Substitutions in a nanobody designed against a MerR family regulator

The target is a MerR family transcriptional regulator from Bacillota, or possibly one domain of it.

Target sequence: MLRSEIQKETGLTRKAIEYYEDKGLINPQKSENGYRDYSIKDLEILKKVSIFRKLGMSISDIYQCISSGGDSLSSVLRKKQHQLDLDEKRKVILEMIVKGESNELINEKVSLLEMEETI

Starting nanobody, numbered sequentially along the chain: EVQLVESGGGLVQAGGSLRLFCAASGFTVSDYNIAWLRQAPGKRREWVALITRRGSLIYADSVKDRFTISRDNAKNTVSLQMNSLKPEDTAIYFCARYENLIADLWGQGTQVTVSS

All structures and binding effects here are model predictions, not experimental findings.

1. In which direction does R54N+L101K shift affinity relative to the parent, the best design so far? Sharply downward, by prediction, and no reliable pose emerges. The parent's CDR2 Arg54 forms salt bridges with target Glu21 and Asp22, while its CDR3 Leu101 lies against target Leu25, Ile45, Tyr63 and Ile66. Burying lysine in that hydrophobic patch is plausibly costly, though the paired substitutions cannot be judged separately.

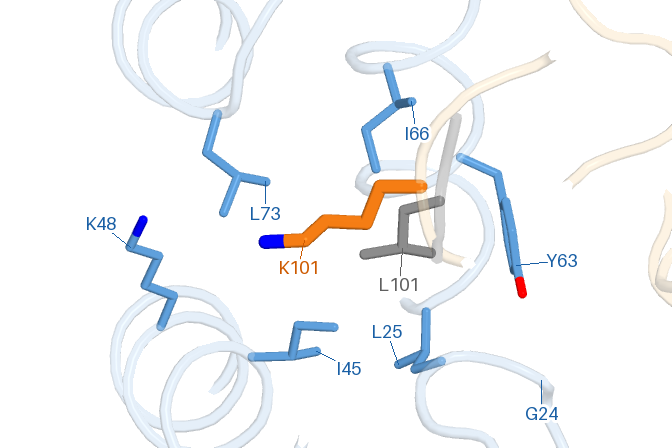
L101K laid onto the parent's pose near target Leu25, Ile45, Tyr63 and Ile66, with the old side chain gray, the new one orange and target residues blue. Only one of the repeated predictions is pictured each time, with dashes for its possible hydrogen bonds; only those that persist from model to model count as bonds in the text.

2. True or false: R54T weakens binding. False; predicted binding barely shifts. Threonine trades the salt bridges for hydrogen bonds to target Asp22 and its backbone, and removes a positive charge near target Arg36. These effects may cancel, so the salt bridges appear dispensable.

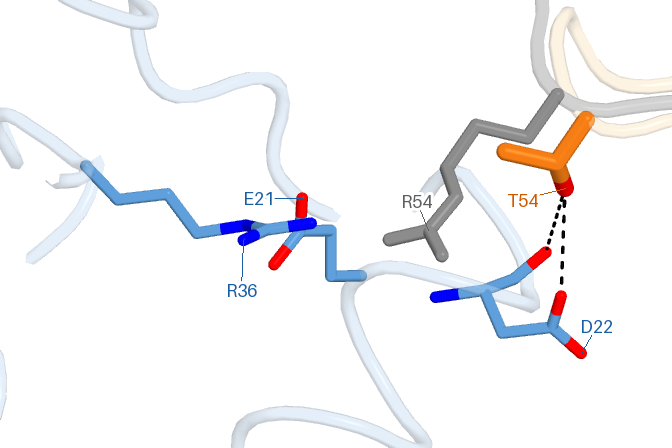
R54T beside target Glu21, Asp22 and Arg36.

3. Does R54H+N100H undermine what the parent does well? No, it is predicted to improve on it. Binder His54 still touches target Glu21, without the salt bridges. In CDR3, Asn100 leaned only on target Lys41, whereas His100 also reaches Asn27 and Ile45 and hydrogen-bonds to Asp42. That broader contact may explain the gain, although either substitution could contribute. This candidate becomes the parent.

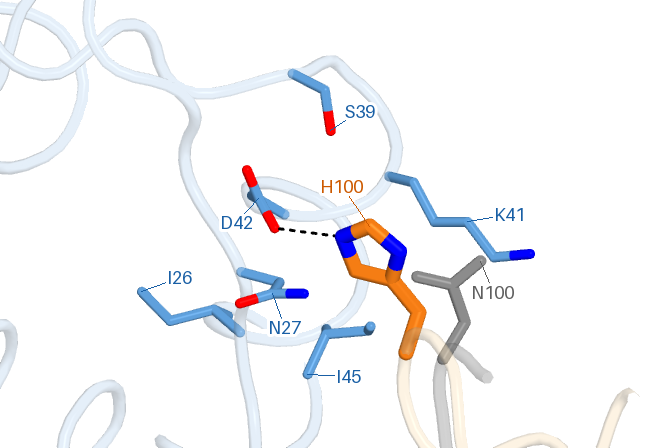
N100H among target Asn27, Lys41, Asp42 and Ile45.

4. Is I58L expected to enhance or reduce affinity? To reduce it. The parent's CDR2 Ile58 fits against target Lys23, Ile59, Ser60 and Tyr63, but leucine keeps only Ile59 and Tyr63. The two side chains are equally large and hydrophobic, so the branching pattern seems to matter.

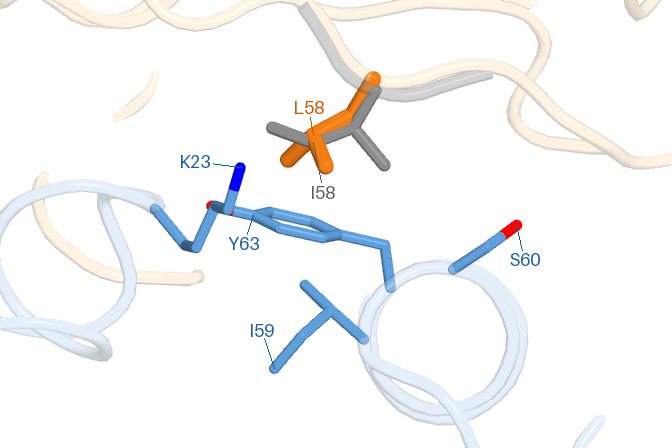
I58L against target Lys23, Ile59, Ser60 and Tyr63.

5. Does L101S cost anything in binding? Yes, binding is predicted to fall. Binder Ser101 gains a hydrogen bond to the backbone of target Leu25 and still touches Ile66, but loses leucine's packing against Leu25 and Tyr63. One polar bond apparently cannot repay the lost hydrophobic contact.

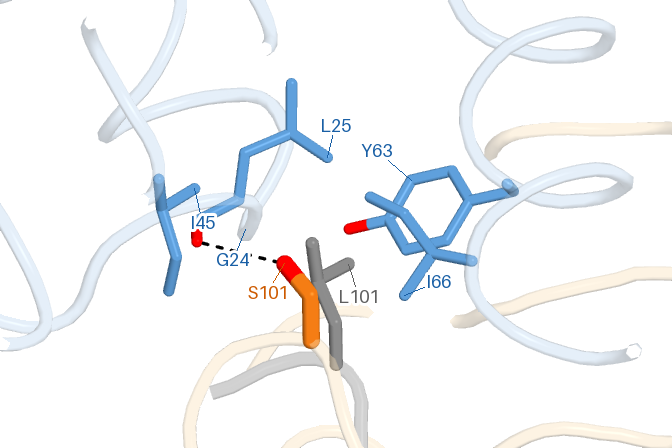
L101S near target Leu25, Tyr63 and Ile66.

6. Does H100S weaken or strengthen binding? Neither; predicted binding is steady. Binder Ser100 gives up histidine's packing and its bond to target Asp42, but hydrogen-bonds to the backbone of target Leu25. Neighboring binder Glu99 also gains a bond to target Asn27. The new bonds may offset the losses, and the parent keeps His100.

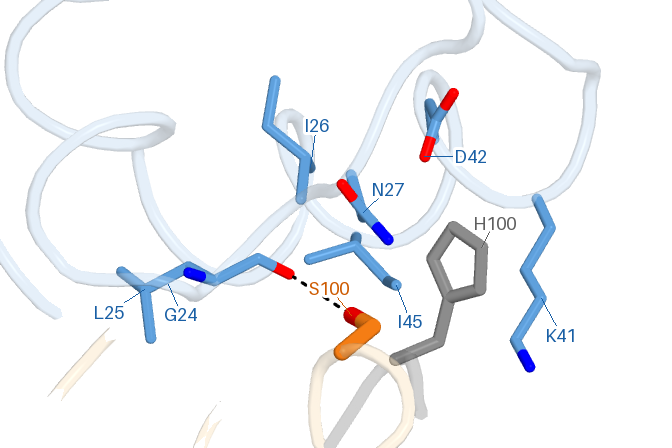
H100S near target Leu25, Asn27, Lys41 and Asp42.

7. Which way does S56F+I58L move affinity? Far downward in the prediction, leaving no dependable pose. The parent's CDR2 Ser56 hydrogen-bonds to both the side chain and backbone of target Asp22, which phenylalanine's ring cannot do. Since I58L alone is milder, the bulky ring probably adds to the damage.

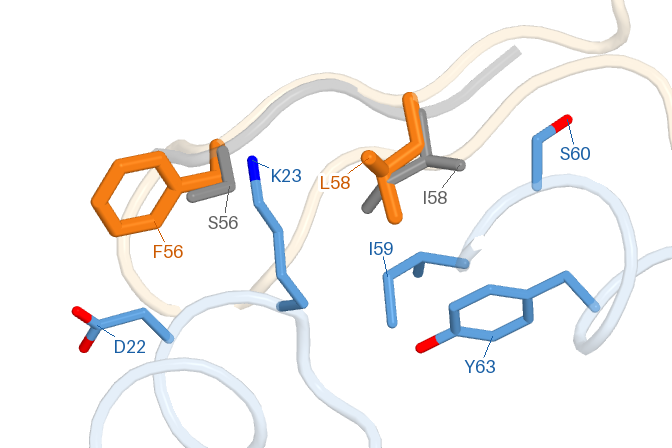
S56F+I58L near target Asp22, Lys23, Ile59 and Tyr63.

8. True or false: R53D+Y98I makes a weaker binder. True; it is predicted to be much weaker and finds no convincing placement. In the parent, CDR2 Arg53 hydrogen-bonds to target Asn27 and CDR3 Tyr98 rests on target Ser67. Aspartate may be too short for that bond and brings negative charge toward target Glu21, but Y98I could share the blame.

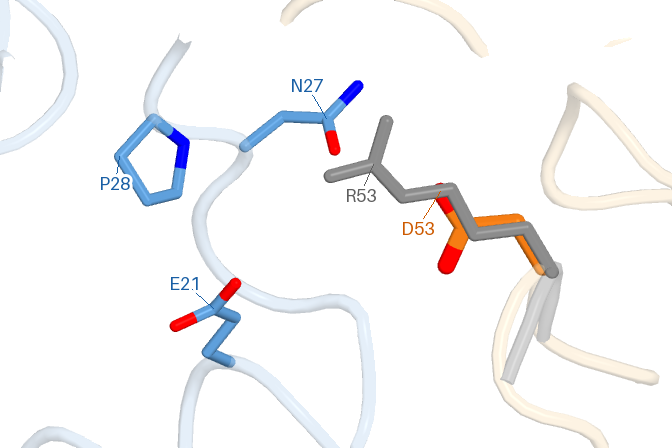
R53D laid onto the parent's pose near target Glu21, Asn27 and Pro28.

9. Does L50E+L101Y erode the parent's binding? Yes, severely, according to the model, which cannot settle on a pose. Binder Leu50, in CDR2, and Leu101 both contact target Tyr63. Glutamate would put a charge against that ring, and tyrosine may crowd the patch around target Leu25. Either could be responsible.

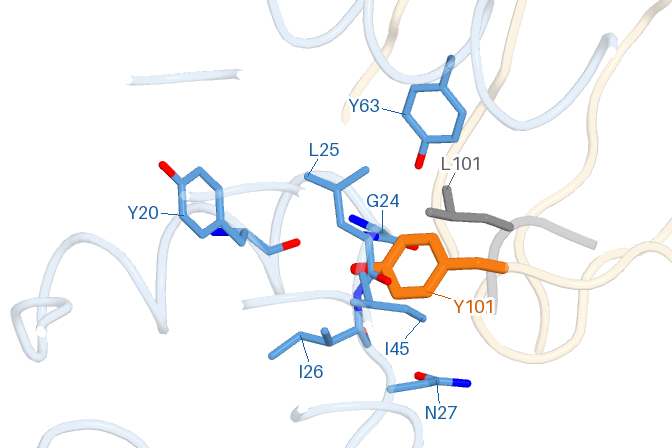
L101Y laid onto the parent's pose near target Leu25, Ile45 and Tyr63.

10. Should H100N raise or lower affinity? It is expected to lower it. Restored binder Asn100 only grazes target Ile26, Asn27, Lys41, Asp42 and Ile45. It makes neither histidine's bond to Asp42 nor serine's to Leu25, which suggests that this position needs a well-placed hydrogen bond and that His100 contributes to candidate 3's gain.

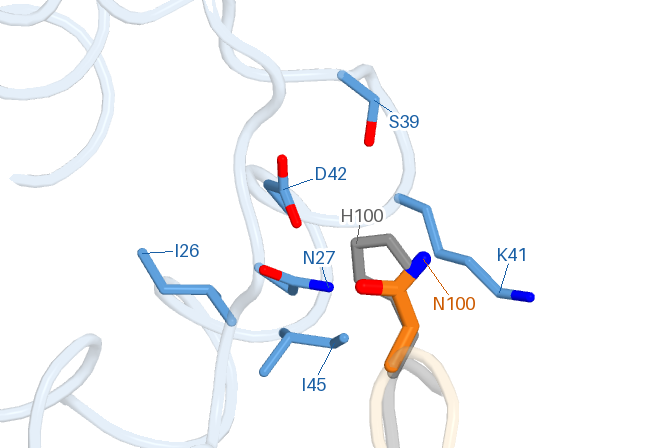
H100N near target Ile26, Asn27, Lys41, Asp42 and Ile45.

11. Is any binding lost with Y98L+L101M? No, a gain is predicted. Binder residue 98 switches from target Ser67 to Tyr63. Met101 keeps leucine's contacts with target Leu25, Tyr63 and Ile66, adds Ile45, and makes a backbone hydrogen bond to Ser67. Binder framework Trp47 gains contacts with target Ser67 and Ser68, and binder Glu99 bonds to target Asn27. Flexible methionine and a smaller residue 98 may together allow closer seating. Both are carried forward.

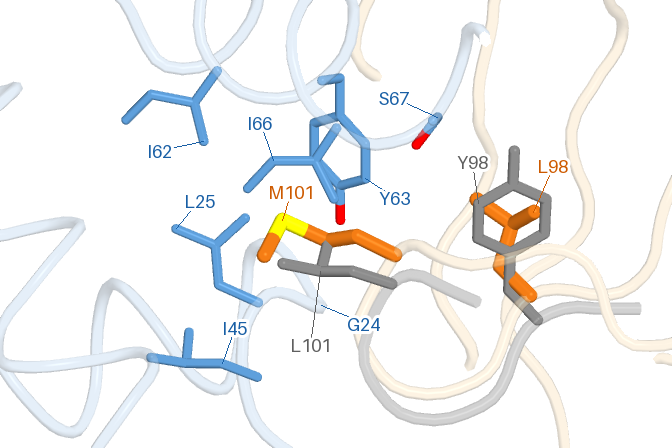
Y98L+L101M against target Leu25, Ile45, Tyr63, Ile66 and Ser67.

12. Does T52S loosen or tighten binding? It is predicted to tighten it. CDR2 Ser52 keeps threonine's hydrogen bond to the backbone of target Asp22 but no longer touches Lys23. Binder Ser56 takes up that contact, and binder Met101 reaches target Ile62. Removing a methyl group may let the loop settle better. This candidate is the new parent.

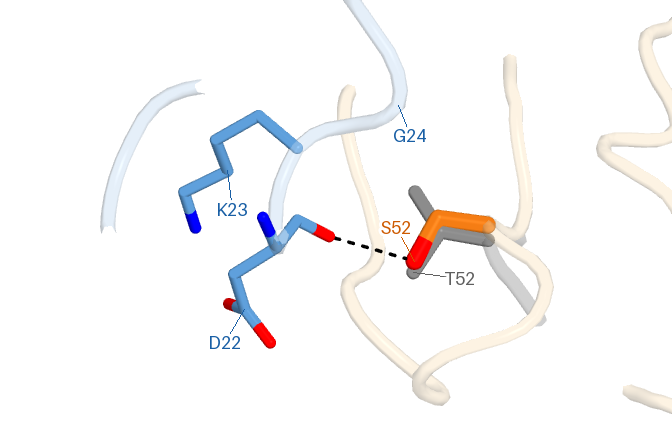
T52S beside target Asp22, Lys23 and Gly24.

13. In which direction does I58L+L98F shift affinity? Steeply downward, the model predicts. Binder Leu58 again misses target Ser60, and Phe98 lies on target Ser67 instead of Tyr63. Binder Trp47 and Met101 lose their recently gained contacts with target Ser67 and Ser68. The ring may obstruct that closer seating, compounding the known cost of I58L.

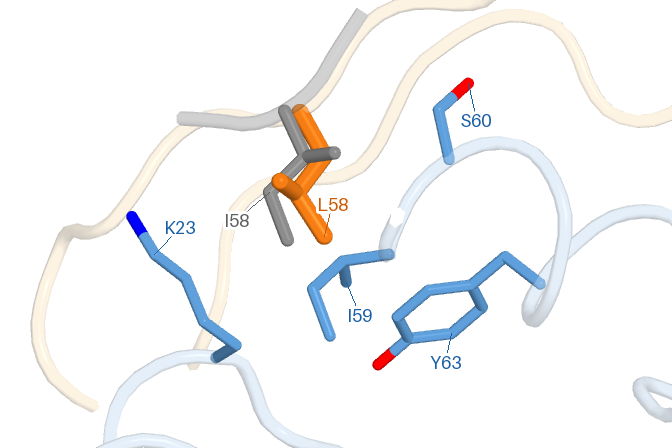
I58L near target Lys23, Ile59, Ser60 and Tyr63.

14. True or false: S52D+I58Y weakens binding. True; the predicted loss is large, with no trustworthy pose. Aspartate replaces binder Ser52's hydroxyl with a negative charge beside target Asp22, while tyrosine must fit where binder Ile58 meets target Lys23, Ile59, Ser60 and Tyr63. Repulsion, crowding or both could explain it.

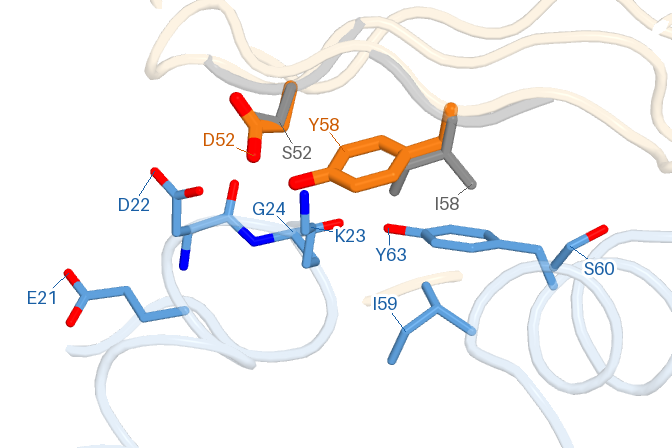
S52D+I58Y laid onto the parent's pose near target Asp22, Lys23, Ile59 and Tyr63.

15. Does H54G+L98Y undermine the parent's binding? Yes, by prediction it does. Binder His54 rests on target Glu21 and Asp22, whereas glycine hardly brushes Asp22. Binder Tyr98 touches target Tyr63 and Ser67, but binder Trp47 stops packing against Ser67. This echoes the phenylalanine case, although the missing side chain at 54 may matter too.

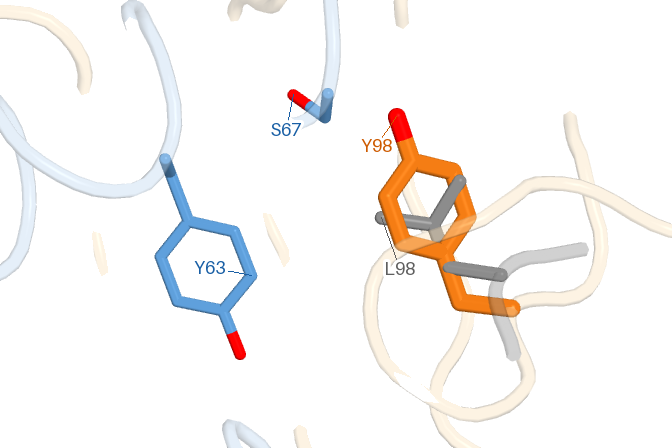
L98Y beside target Tyr63 and Ser67.

16. Is S52N+L98P expected to enhance or reduce affinity? To reduce it greatly, and the complex cannot be placed with confidence. Asparagine may be too large to reproduce binder Ser52's bond to the backbone of target Asp22. Proline could distort CDR3 and forfeit Leu98's contact with target Tyr63. Their effects are not separated.

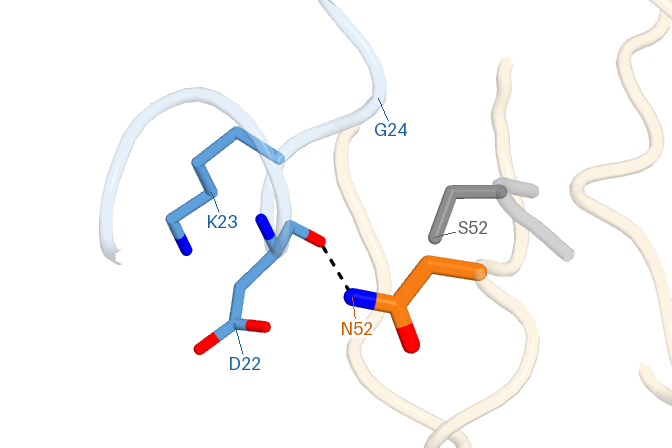
S52N near target Asp22, Lys23 and Gly24.

17. Does R53Y cost anything in binding? Yes, a great deal in the prediction. Binder Tyr53 keeps arginine's hydrogen bond to target Asn27, packs against it and adds a bond to the backbone of Ile26. Elsewhere, binder Glu99 loses target Asn27 and binder Met101 loses target Ile62. The contacts do not readily explain so large a drop; arginine's charge may count near this acidic surface.

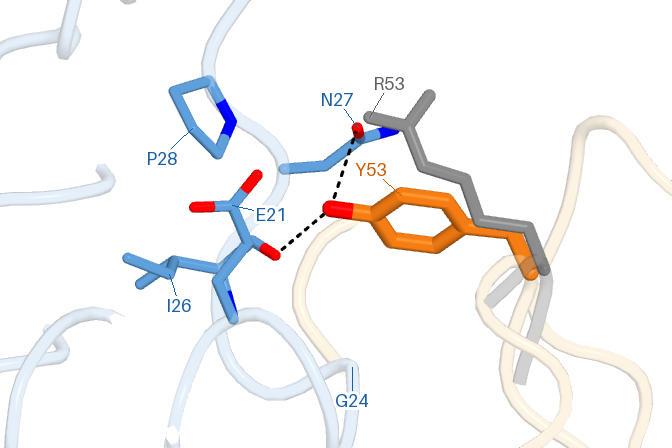
R53Y near target Glu21, Ile26 and Asn27.

18. Does S52R weaken or strengthen binding? It is predicted to weaken it greatly, with no credible pose. Although target Glu21 and Asp22 might seem to invite a positive charge, binder Ser52 sits close against the target's backbone. Arginine probably has no room, consistent with serine outperforming even threonine.

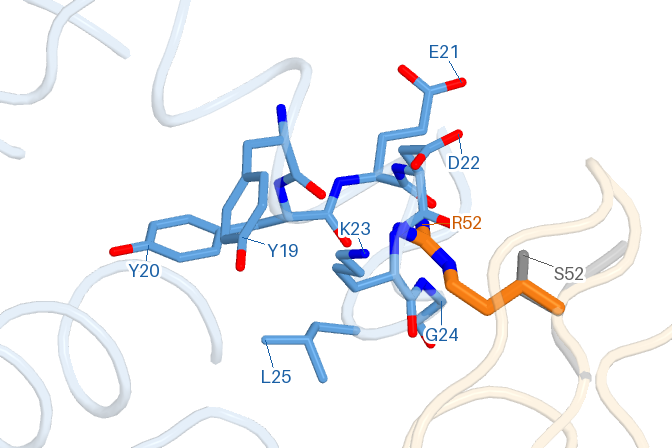
S52R laid onto the parent's pose near target Glu21, Asp22, Lys23 and Gly24.

The best design overall is candidate 12, carrying T52S+R54H+Y98L+N100H+L101M. It is predicted to bind far better than the starting nanobody, with moderate confidence in the modelled interface.

Final sequence: EVQLVESGGGLVQAGGSLRLFCAASGFTVSDYNIAWLRQAPGKRREWVALISRHGSLIYADSVKDRFTISRDNAKNTVSLQMNSLKPEDTAIYFCARLEHMIADLWGQGTQVTVSS

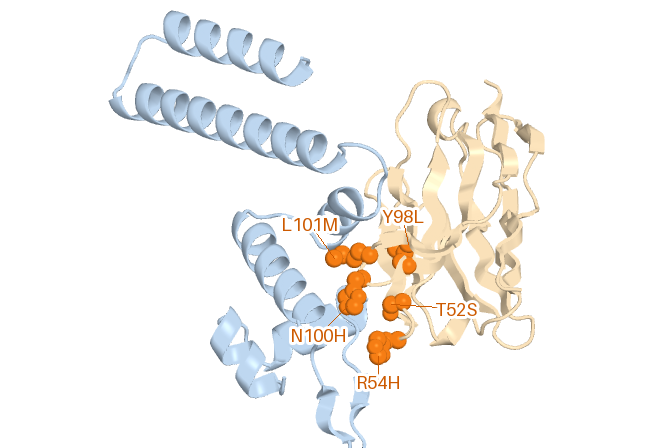
The final complex, with the target pale blue, the binder pale orange and side chains that differ from the start as orange spheres.

What does this target want from a binder? The predictions favor hydrophobic side chains of the right shape around target Tyr63: binder Trp47 and Leu50, isoleucine rather than leucine at 58, and Leu98 paired with Met101, which extends to target Leu25, Ile45, Ile62 and Ile66. Along target residues 21 to 27, they favor small hydroxyl residues at binder positions 52 and 56 to bond with Asp22, and Arg53 to reach Asn27. Binder position 54 needs no salt bridge and accepts histidine or threonine. Position 100 does best with a hydrogen-bonding partner, either histidine to target Asp42 or serine to the backbone of target Leu25.

The predictions argue against arginine at binder position 52, tyrosine at 53, asparagine at 100 and serine at 101. Less certainly, since these appear only in pairs, they disfavor charges in the hydrophobic patch, acids near target Glu21 and Asp22, and aromatic rings at binder positions 56, 58, 98 and 101.